# A nanobody against a PadR family regulator

A tryptophan on a strand of our target offers a binder a broad aromatic face. The target is a putative PadR family transcriptional regulator from Actinomycetes, and our binder is a nanobody. Every structure and outcome we discuss is a computed prediction, with no assay behind it.

Here is the target: MADQTWPGDWLRGPLVLAVMRILLDGPTYGYAIGTRLEEAGLGSIKGGTLYPLLSRLDASGLVVTQWEQGEGGPGRKYFELTPEGRADFAARSAQWCEFARLTTTFIGEAGS

And here is the starting nanobody: QVKLEESGGGLVQAGGSLRLSCAASERTAVSLDMAWFRQAPGAEREFVAVITSTRGITYYADSVKGRFTISRDNAKVTVYLQMNNLKREDTAVYFCAVEDSERGDNINDRFGYWGQGTQVTVSS

The predicted pose of the binder on its target:
């Protein structure tokens, strides 16, 4: 990690996309999502931010939140994209990437 | 800080019923999973039931399936445990718990906010 902490308002838009990107690789647990976000350079995202975001995705039908079945009861809490979630990610990530490309180019012109 | 207040415990004959309630102090609890655990004398605290925040999906320990029902009322920020066909082995202190977003993902490690407990005693 580059020891960078990004301004919080920069993450507001893309954080949901980053979480959904992680879930494209399959169902996983909250700890693993947090670890993947940090490894991607997005900083240490607290559960107080991550879980309400996941809950909103669940309420919108884009993610399902479930407790895995284990011995004698549930095991771990996991998250999985729905087919609607995969479609939403594809559309919104394409839009975000184009916006980011244009913004970066425009802002960078001031240095050249 | 979420503070939790359980009620509804007591003495009941085997085969009887009780309904436990647990009110949370903060509305933020409505976005979090809520659960019941129990602890018999000399035993470790064990999972009883959990209900998810968004879809109200319920999961139970095998020992209580079919007899206990967890439910929640988000307007009152309250979780309930309806306990039917009670058995002597259900005797325990019952604890209400709310999910702590900063903890691990395992059912036994996920909950960080706890009530003081309410005693349920099932007589033969």
């Amino acid at each position: 990690m580059a020891d960078q902490t990004w301004p919080g308002d920069w993450l507001r838009g893309p954080l949901v996309l980053a979480v959904m990107r992680i879930l494209l690789d399959g169902p996983t647990y909250g700890y693993a999502i947090g670890t993947r976000l940090e490894e991607a350079g997005l900083g240490s995202i607290k559960g107080g931010t991550l879980y309400p975001l996941l809950s909103r995705l669940d309420a919108s039908g884009l993610v399902v939140t479930q407790w895995e079945q284990g011995e004698g009861g549930p095991g771990r809490k996991y998250f999985e994209l729905t087919p609607e979630g995969r479609a939403d990610f594809a559309a919104r990530s394409a839009q975000w990437c184009e916006f980011a490309r244009l913004t970066t180019t425009f802002i960078g012109e001031a240095g050249s | 800080q979420v503070k939790l207040e359980e009620s509804g415990g007591g003495l009941v004959q085997a085969g009887g019923s009780l309904r436990l309630s647990c009110a949370a102090s903060e509305r933020t609890a409505v976005s979090l999973d809520m659960a019941w655990f129990r602890q018999a004398p000399g035993a470790e605290r064990e999972f009883v039931a959990v209900i998810t925040s968004t879809r109200g999906i319920t999961y139970y320990a095998d020992s209580v399936k079919g007899r206990f029902t967890i439910s929640r009322d988000n307007a009152k920020v309250t979780v309930y445990l309806q306990m039917n066909n009670l058995k002597r082995e259900d005797t325990a202190v019952y604890f209400c718990a709310v999910e702590d977003s900063e903890r691990g993902d395992n059912i036994n490690d996920r909950f960080g906010y706890w009530g003081q407990g309410t005693q349920v005693t099932v007589s033969s």

We number each chain sequentially, without an antibody scheme. That tryptophan is the target's W67, and the nanobody surrounds it with CDR2 and CDR3 side chains. CDR3 also reaches the target's Y31, Y51 and K77, while CDR2 meets its D58. Each round edits the best nanobody so far, which we call the parent.

## CDR3 and CDR2 around the tryptophan

We begin in CDR3, with E to T at position 102 and I to L at position 107. Predicted affinity turns out essentially unchanged. Threonine packs against the target's P52, and leucine covers its W67 and P74 as isoleucine did, though without the backbone hydrogen bond to G75. Elsewhere, the binder's S101 gains a hydrogen bond to target S55, while its T54 lets go of target D58. Gains and losses may cancel, and we keep the parent.

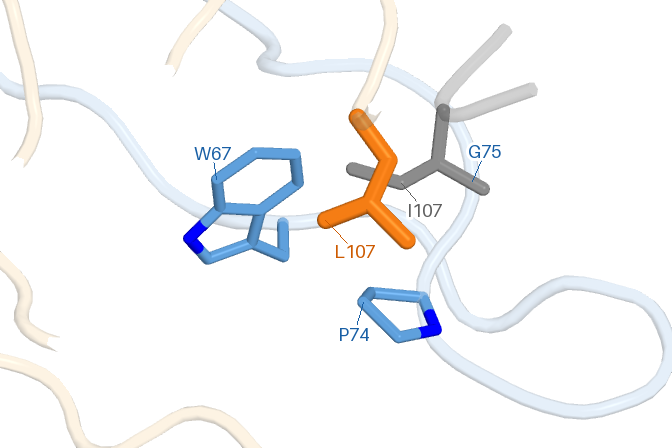
I to L at position 107 beside target W67, P74 and G75, with the old side chain gray, the new one orange and the target blue. Only one of the repeated predictions is pictured each time, with dashes for its possible hydrogen bonds; only those that persist from model to model count as bonds in the text.

Next come E to W at position 99 and I to N at position 107. Against the target, this form is predicted to perform far worse than the parent, and it finds no reliable pose. Tryptophan cannot replace the salt bridge from E99 to target K77, and asparagine is a polar substitute on a hydrophobic patch. Either could be responsible.

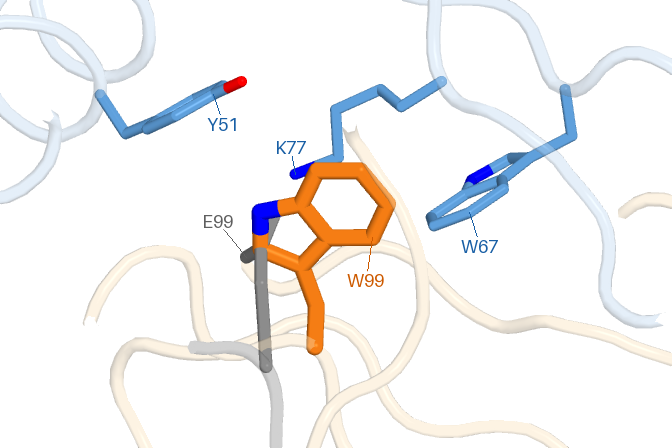
E to W at position 99, with target Y51, W67 and K77.

If we introduce T to L at position 52 and R to L at position 55, both in CDR2, we see looser predicted binding. Position 52 only grazes the target with either side chain. At 55, the salt bridge to target D58 disappears and leucine finds no lasting partner, which may explain the decline.

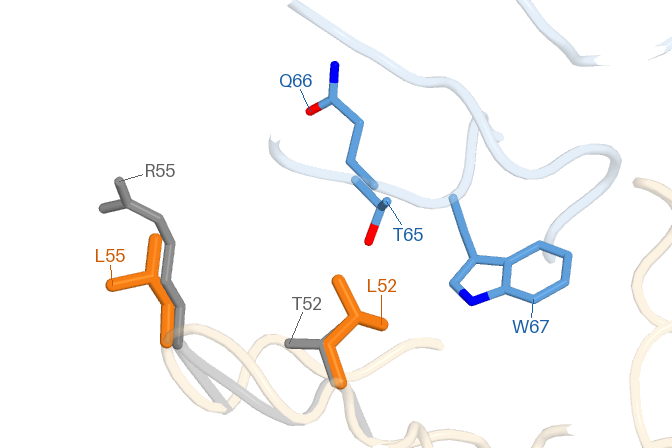
R to L at position 55 and T to L at position 52 near target T65, Q66 and W67, with the old binder laid onto the new pose.

Now take T to N at position 54 and D to H at position 105. Our model suggests that the pair severely hinders recognition, leaving no trustworthy pose. In the parent, T54 hydrogen-bonds to target D58. D105 hydrogen-bonds to target Y51 and to the backbone of G30, Y31 and K77. A bulkier, mostly neutral histidine plausibly disrupts that network, although we cannot separate the two edits.

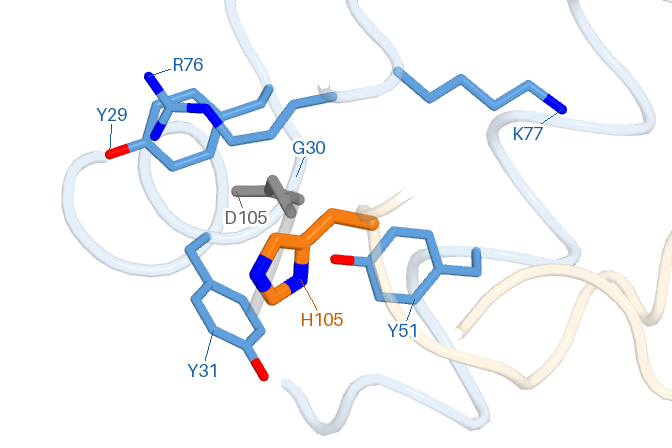
D to H at position 105, with target Y29, G30, Y31, Y51, R76 and K77.

What about I to H at position 107 with R to W at position 110? The predicted consequence is greatly weakened binding, again without a dependable pose. The parent's I107 and R110 both lie against target W67, and R110 also hydrogen-bonds to target Y51. The new rings may not fit there together. We still have our starting parent.

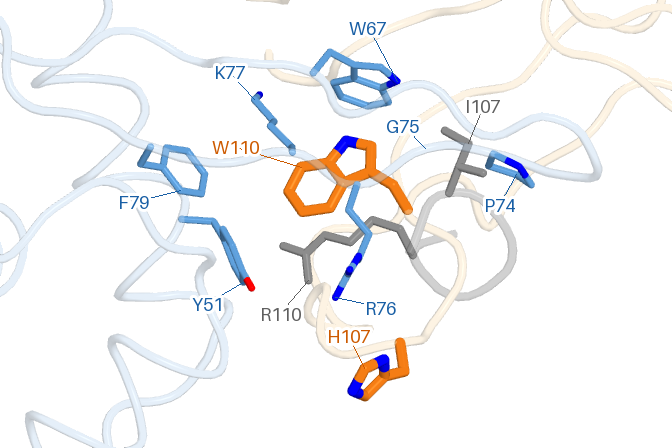
R to W at position 110 and I to H at position 107, with target Y51, W67, P74, G75, R76, K77 and F79.

## The W67–P74 patch and the neighboring strand

The variant with S to P at position 101 and I to F at position 107 is predicted to enhance affinity, and it becomes the parent. Proline packs on target Y51, as serine did. Phenylalanine keeps the contacts with target W67 and P74 and the backbone bond to G75. The binder's F47 gains target G73 and its D105 packs on Y51, although R55 loses its salt bridge. Proline may stiffen CDR3, and a flat ring may cover the patch better, but the gain belongs to the pair.

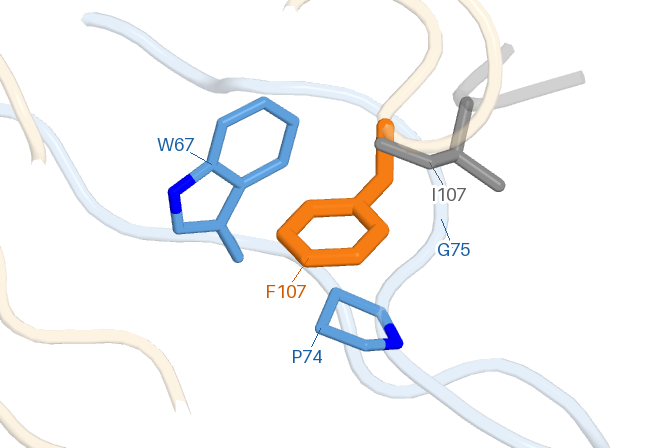
I to F at position 107, with target W67, P74 and G75.

From there we try P to Y at position 101 and F to W at position 107. Computed affinity turns out far lower. The pose shifts, and although tyrosine reaches target G47, the new tryptophan loses target W67 and the backbone bond to G75. The binder's D105 also loses its backbone bond to target K77. The larger rings seem to push the loop out of register.

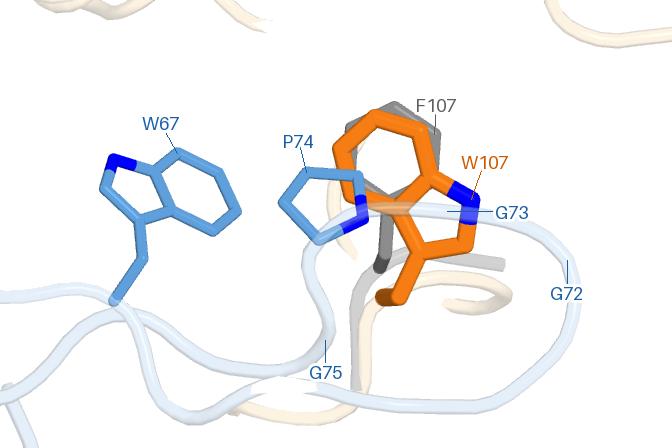
F to W at position 107 near target W67 and G72 through G75, with the old binder laid onto the new pose.

In CDR2, we make T to S at position 54 and I to R at position 57. This form is predicted to perform better than the parent, and we carry both edits forward. Serine retains the hydrogen bond to target D58. Where isoleucine only brushed the strand, arginine packs along target Q66 and hydrogen-bonds to it. A long side chain with a polar tip suits a glutamine neighbor, so this is a plausible source of the gain.

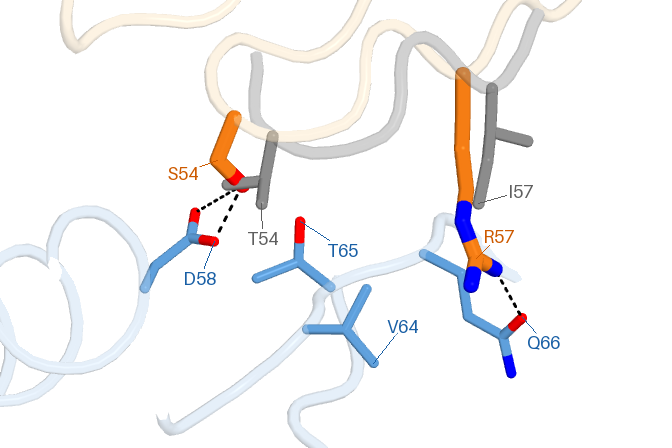
I to R at position 57 and T to S at position 54, with target D58, V64, T65 and Q66.

If we introduce G to V at position 104 and F to L at position 107, we see far looser predicted binding, with no convincing pose. Leucine was tolerated at 107 earlier, so suspicion falls on 104. That glycine hardly contacts target Y51, but it may allow a turn that valine resists.

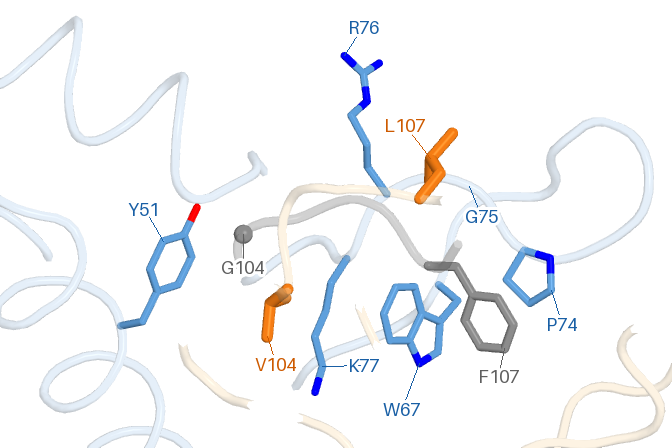
F to L at position 107 and G to V at position 104 near target Y51, W67 and P74 through K77, with the variant laid onto the parent's pose.

## The tip of CDR3

Consider D to E at position 105 with F to Y at position 107. Our model suggests that this strongly hinders recognition. Tyrosine adds a hydrogen bond to the backbone of target G72, and glutamate keeps much of aspartate's network. However, the backbone bond to target K77 goes, as does the hold of binder R57 on target Q66. A new hydrogen bond does not guarantee a better interface.

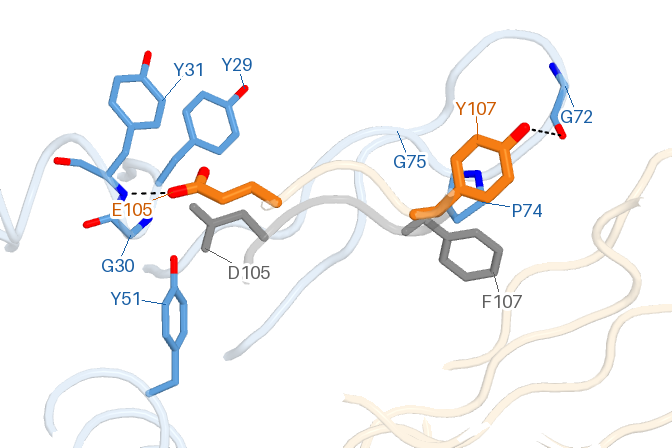
D to E at position 105 and F to Y at position 107, with target Y29, G30, Y31, Y51, G72, P74 and G75.

Next we pair N to G at position 106 with R to K at position 110. The predicted consequence is preserved binding, and the parent stays. Position 106 is peripheral before and after. Lysine packs on target W67 as arginine did, without the close approach to the positive K77. The binder's S53 also gains a hydrogen bond to target D58, but neither change brings a clear net benefit.

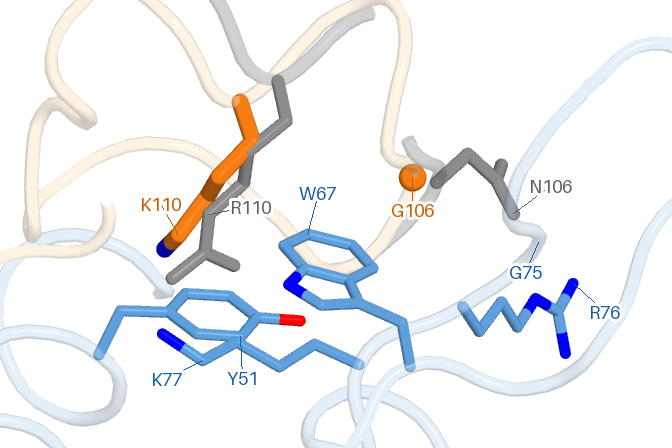
R to K at position 110 and N to G at position 106, with target Y51, W67, G75, R76 and K77.

The variant with G to M at position 104 and D to G at position 105 is predicted to lower affinity sharply. Methionine finds packing on target G47 and Y51, but glycine at 105 holds no steady contact at all. The new packing apparently cannot pay for the lost hydrogen bonds.

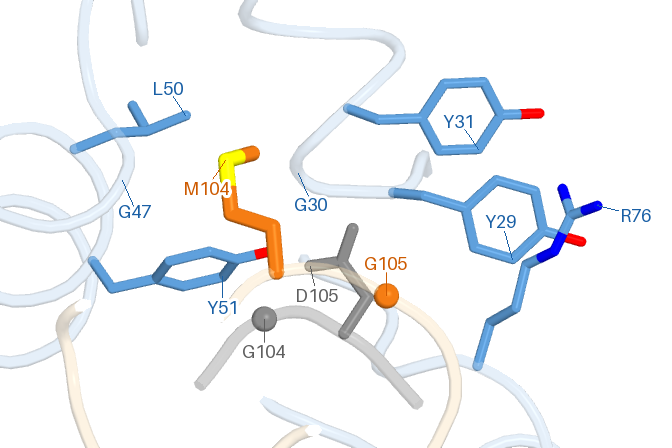
D to G at position 105 and G to M at position 104, with target Y29, G30, Y31, G47, L50, Y51 and R76.

After G to D at position 104 and R to Q at position 110, predicted affinity turns out far lower, and no pose is reliable. Aspartate might strain the turn or repel the binder's own D105, and glutamine might cover target W67 less well than arginine. Without a pose, these remain guesses.

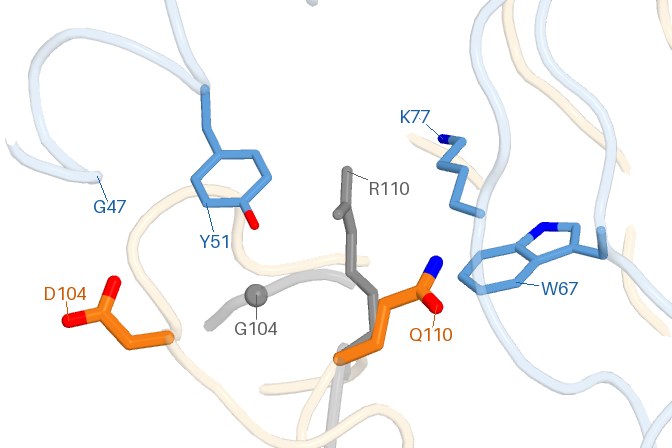
R to Q at position 110 and G to D at position 104 near target G47, Y51, W67 and K77, with the variant laid onto the parent's pose.

Now we combine D to E at position 105 with N to S at position 106. This form is predicted to perform far worse than the parent. Serine stays peripheral, while glutamate loses the bonds to the backbone of target Y31 and K77. Both glutamate variants lose that K77 bond, which suggests that one extra methylene displaces the loop.

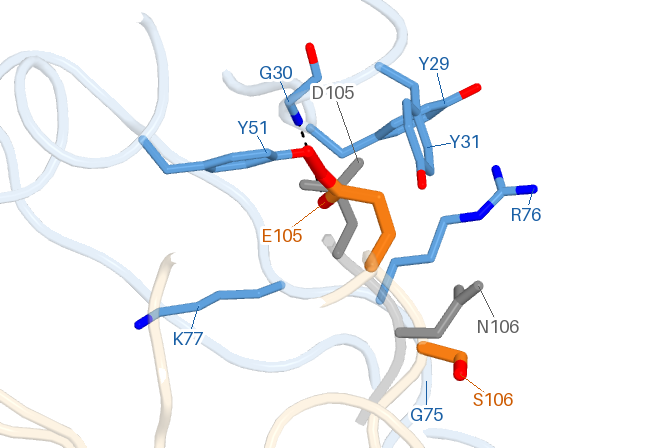
D to E at position 105 and N to S at position 106, with target Y29, G30, Y31, Y51, G75, R76 and K77.

## The helix and the CDR2 edge

If we introduce E to Y at position 102 and R to K at position 110, we see tighter predicted binding, and this becomes the parent. Glutamate only skimmed the target helix, whereas tyrosine lays its ring on G48 and P52. Lysine again packs on target W67 without crowding K77, and binder S53 again bonds to target D58. Since lysine made little difference in its earlier pairing, tyrosine is the likelier contributor, though it is never tested alone.

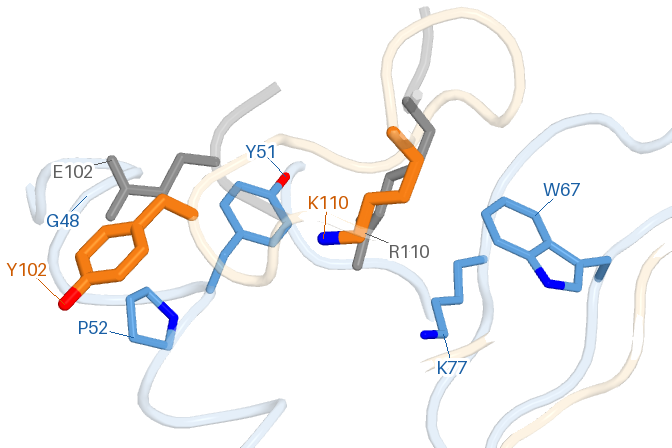
E to Y at position 102 and R to K at position 110, with target G48, Y51, P52, W67 and K77.

Back in CDR2, we make S to I at position 54 and R to N at position 57. Our model suggests that these edits greatly hinder recognition, so we keep the parent. Isoleucine packs on target D58 and A59 but cannot supply serine's side-chain hydrogen bond. Asparagine, apparently too short, loses the hold on target Q66.

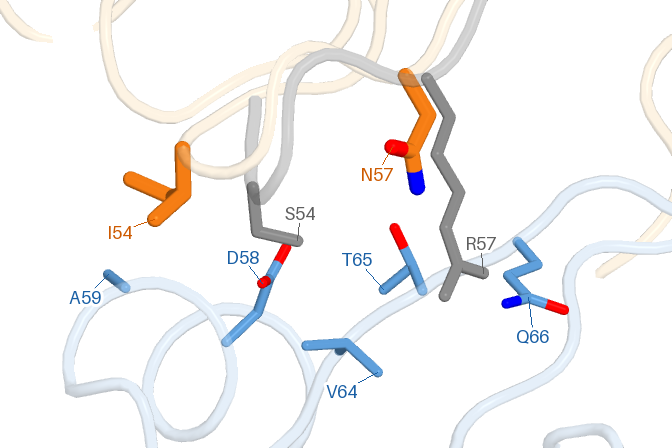
S to I at position 54 and R to N at position 57, with target D58, A59, V64, T65 and Q66.

## The whole interface

Our best design carries S54, R57, P101, Y102, F107 and K110. It is predicted to bind far better than the start, with a confidently modelled interface.

Here is its sequence: QVKLEESGGGLVQAGGSLRLSCAASERTAVSLDMAWFRQAPGAEREFVAVITSSRGRTYYADSVKGRFTISRDNAKVTVYLQMNNLKREDTAVYFCAVEDPYRGDNFNDKFGYWGQGTQVTVSS

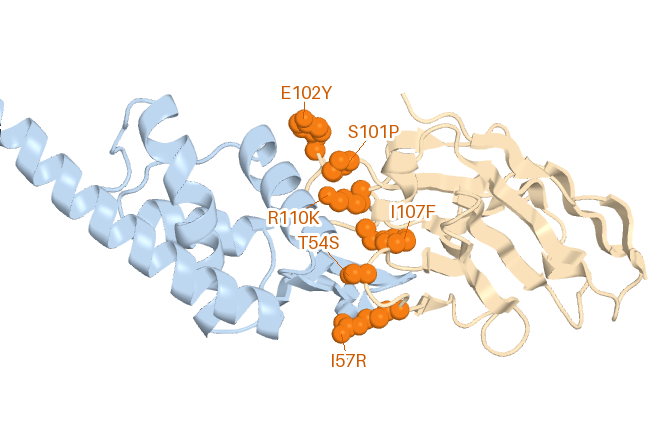
The final complex, with the target pale blue, the binder pale orange and the side chains that differ from the start as orange spheres.

So what does this target want? The predictions favor a short aspartate at binder position 105, bonded to target Y51 and the backbone around G30, Y31 and K77. They favor hydrophobic cover for target W67 and P74, with phenylalanine at 107 in the best design, and lysine or arginine at 110 against W67. The binder's D33 and E99 pair with target K77, and its Y59 lies along Q66 and W67. At the edges, they favor a small hydroxyl at 54 for target D58, arginine at 57 for Q66, and tyrosine at 102 over G48 and P52, with proline at 101 beside it.

Because the edits come in pairs, our cautions are inferences too. The predictions argue against replacing the binder's G104 or D105, against polar or oversized side chains at 107, and against stripping CDR2 of the groups that bond to the target's D58 and Q66.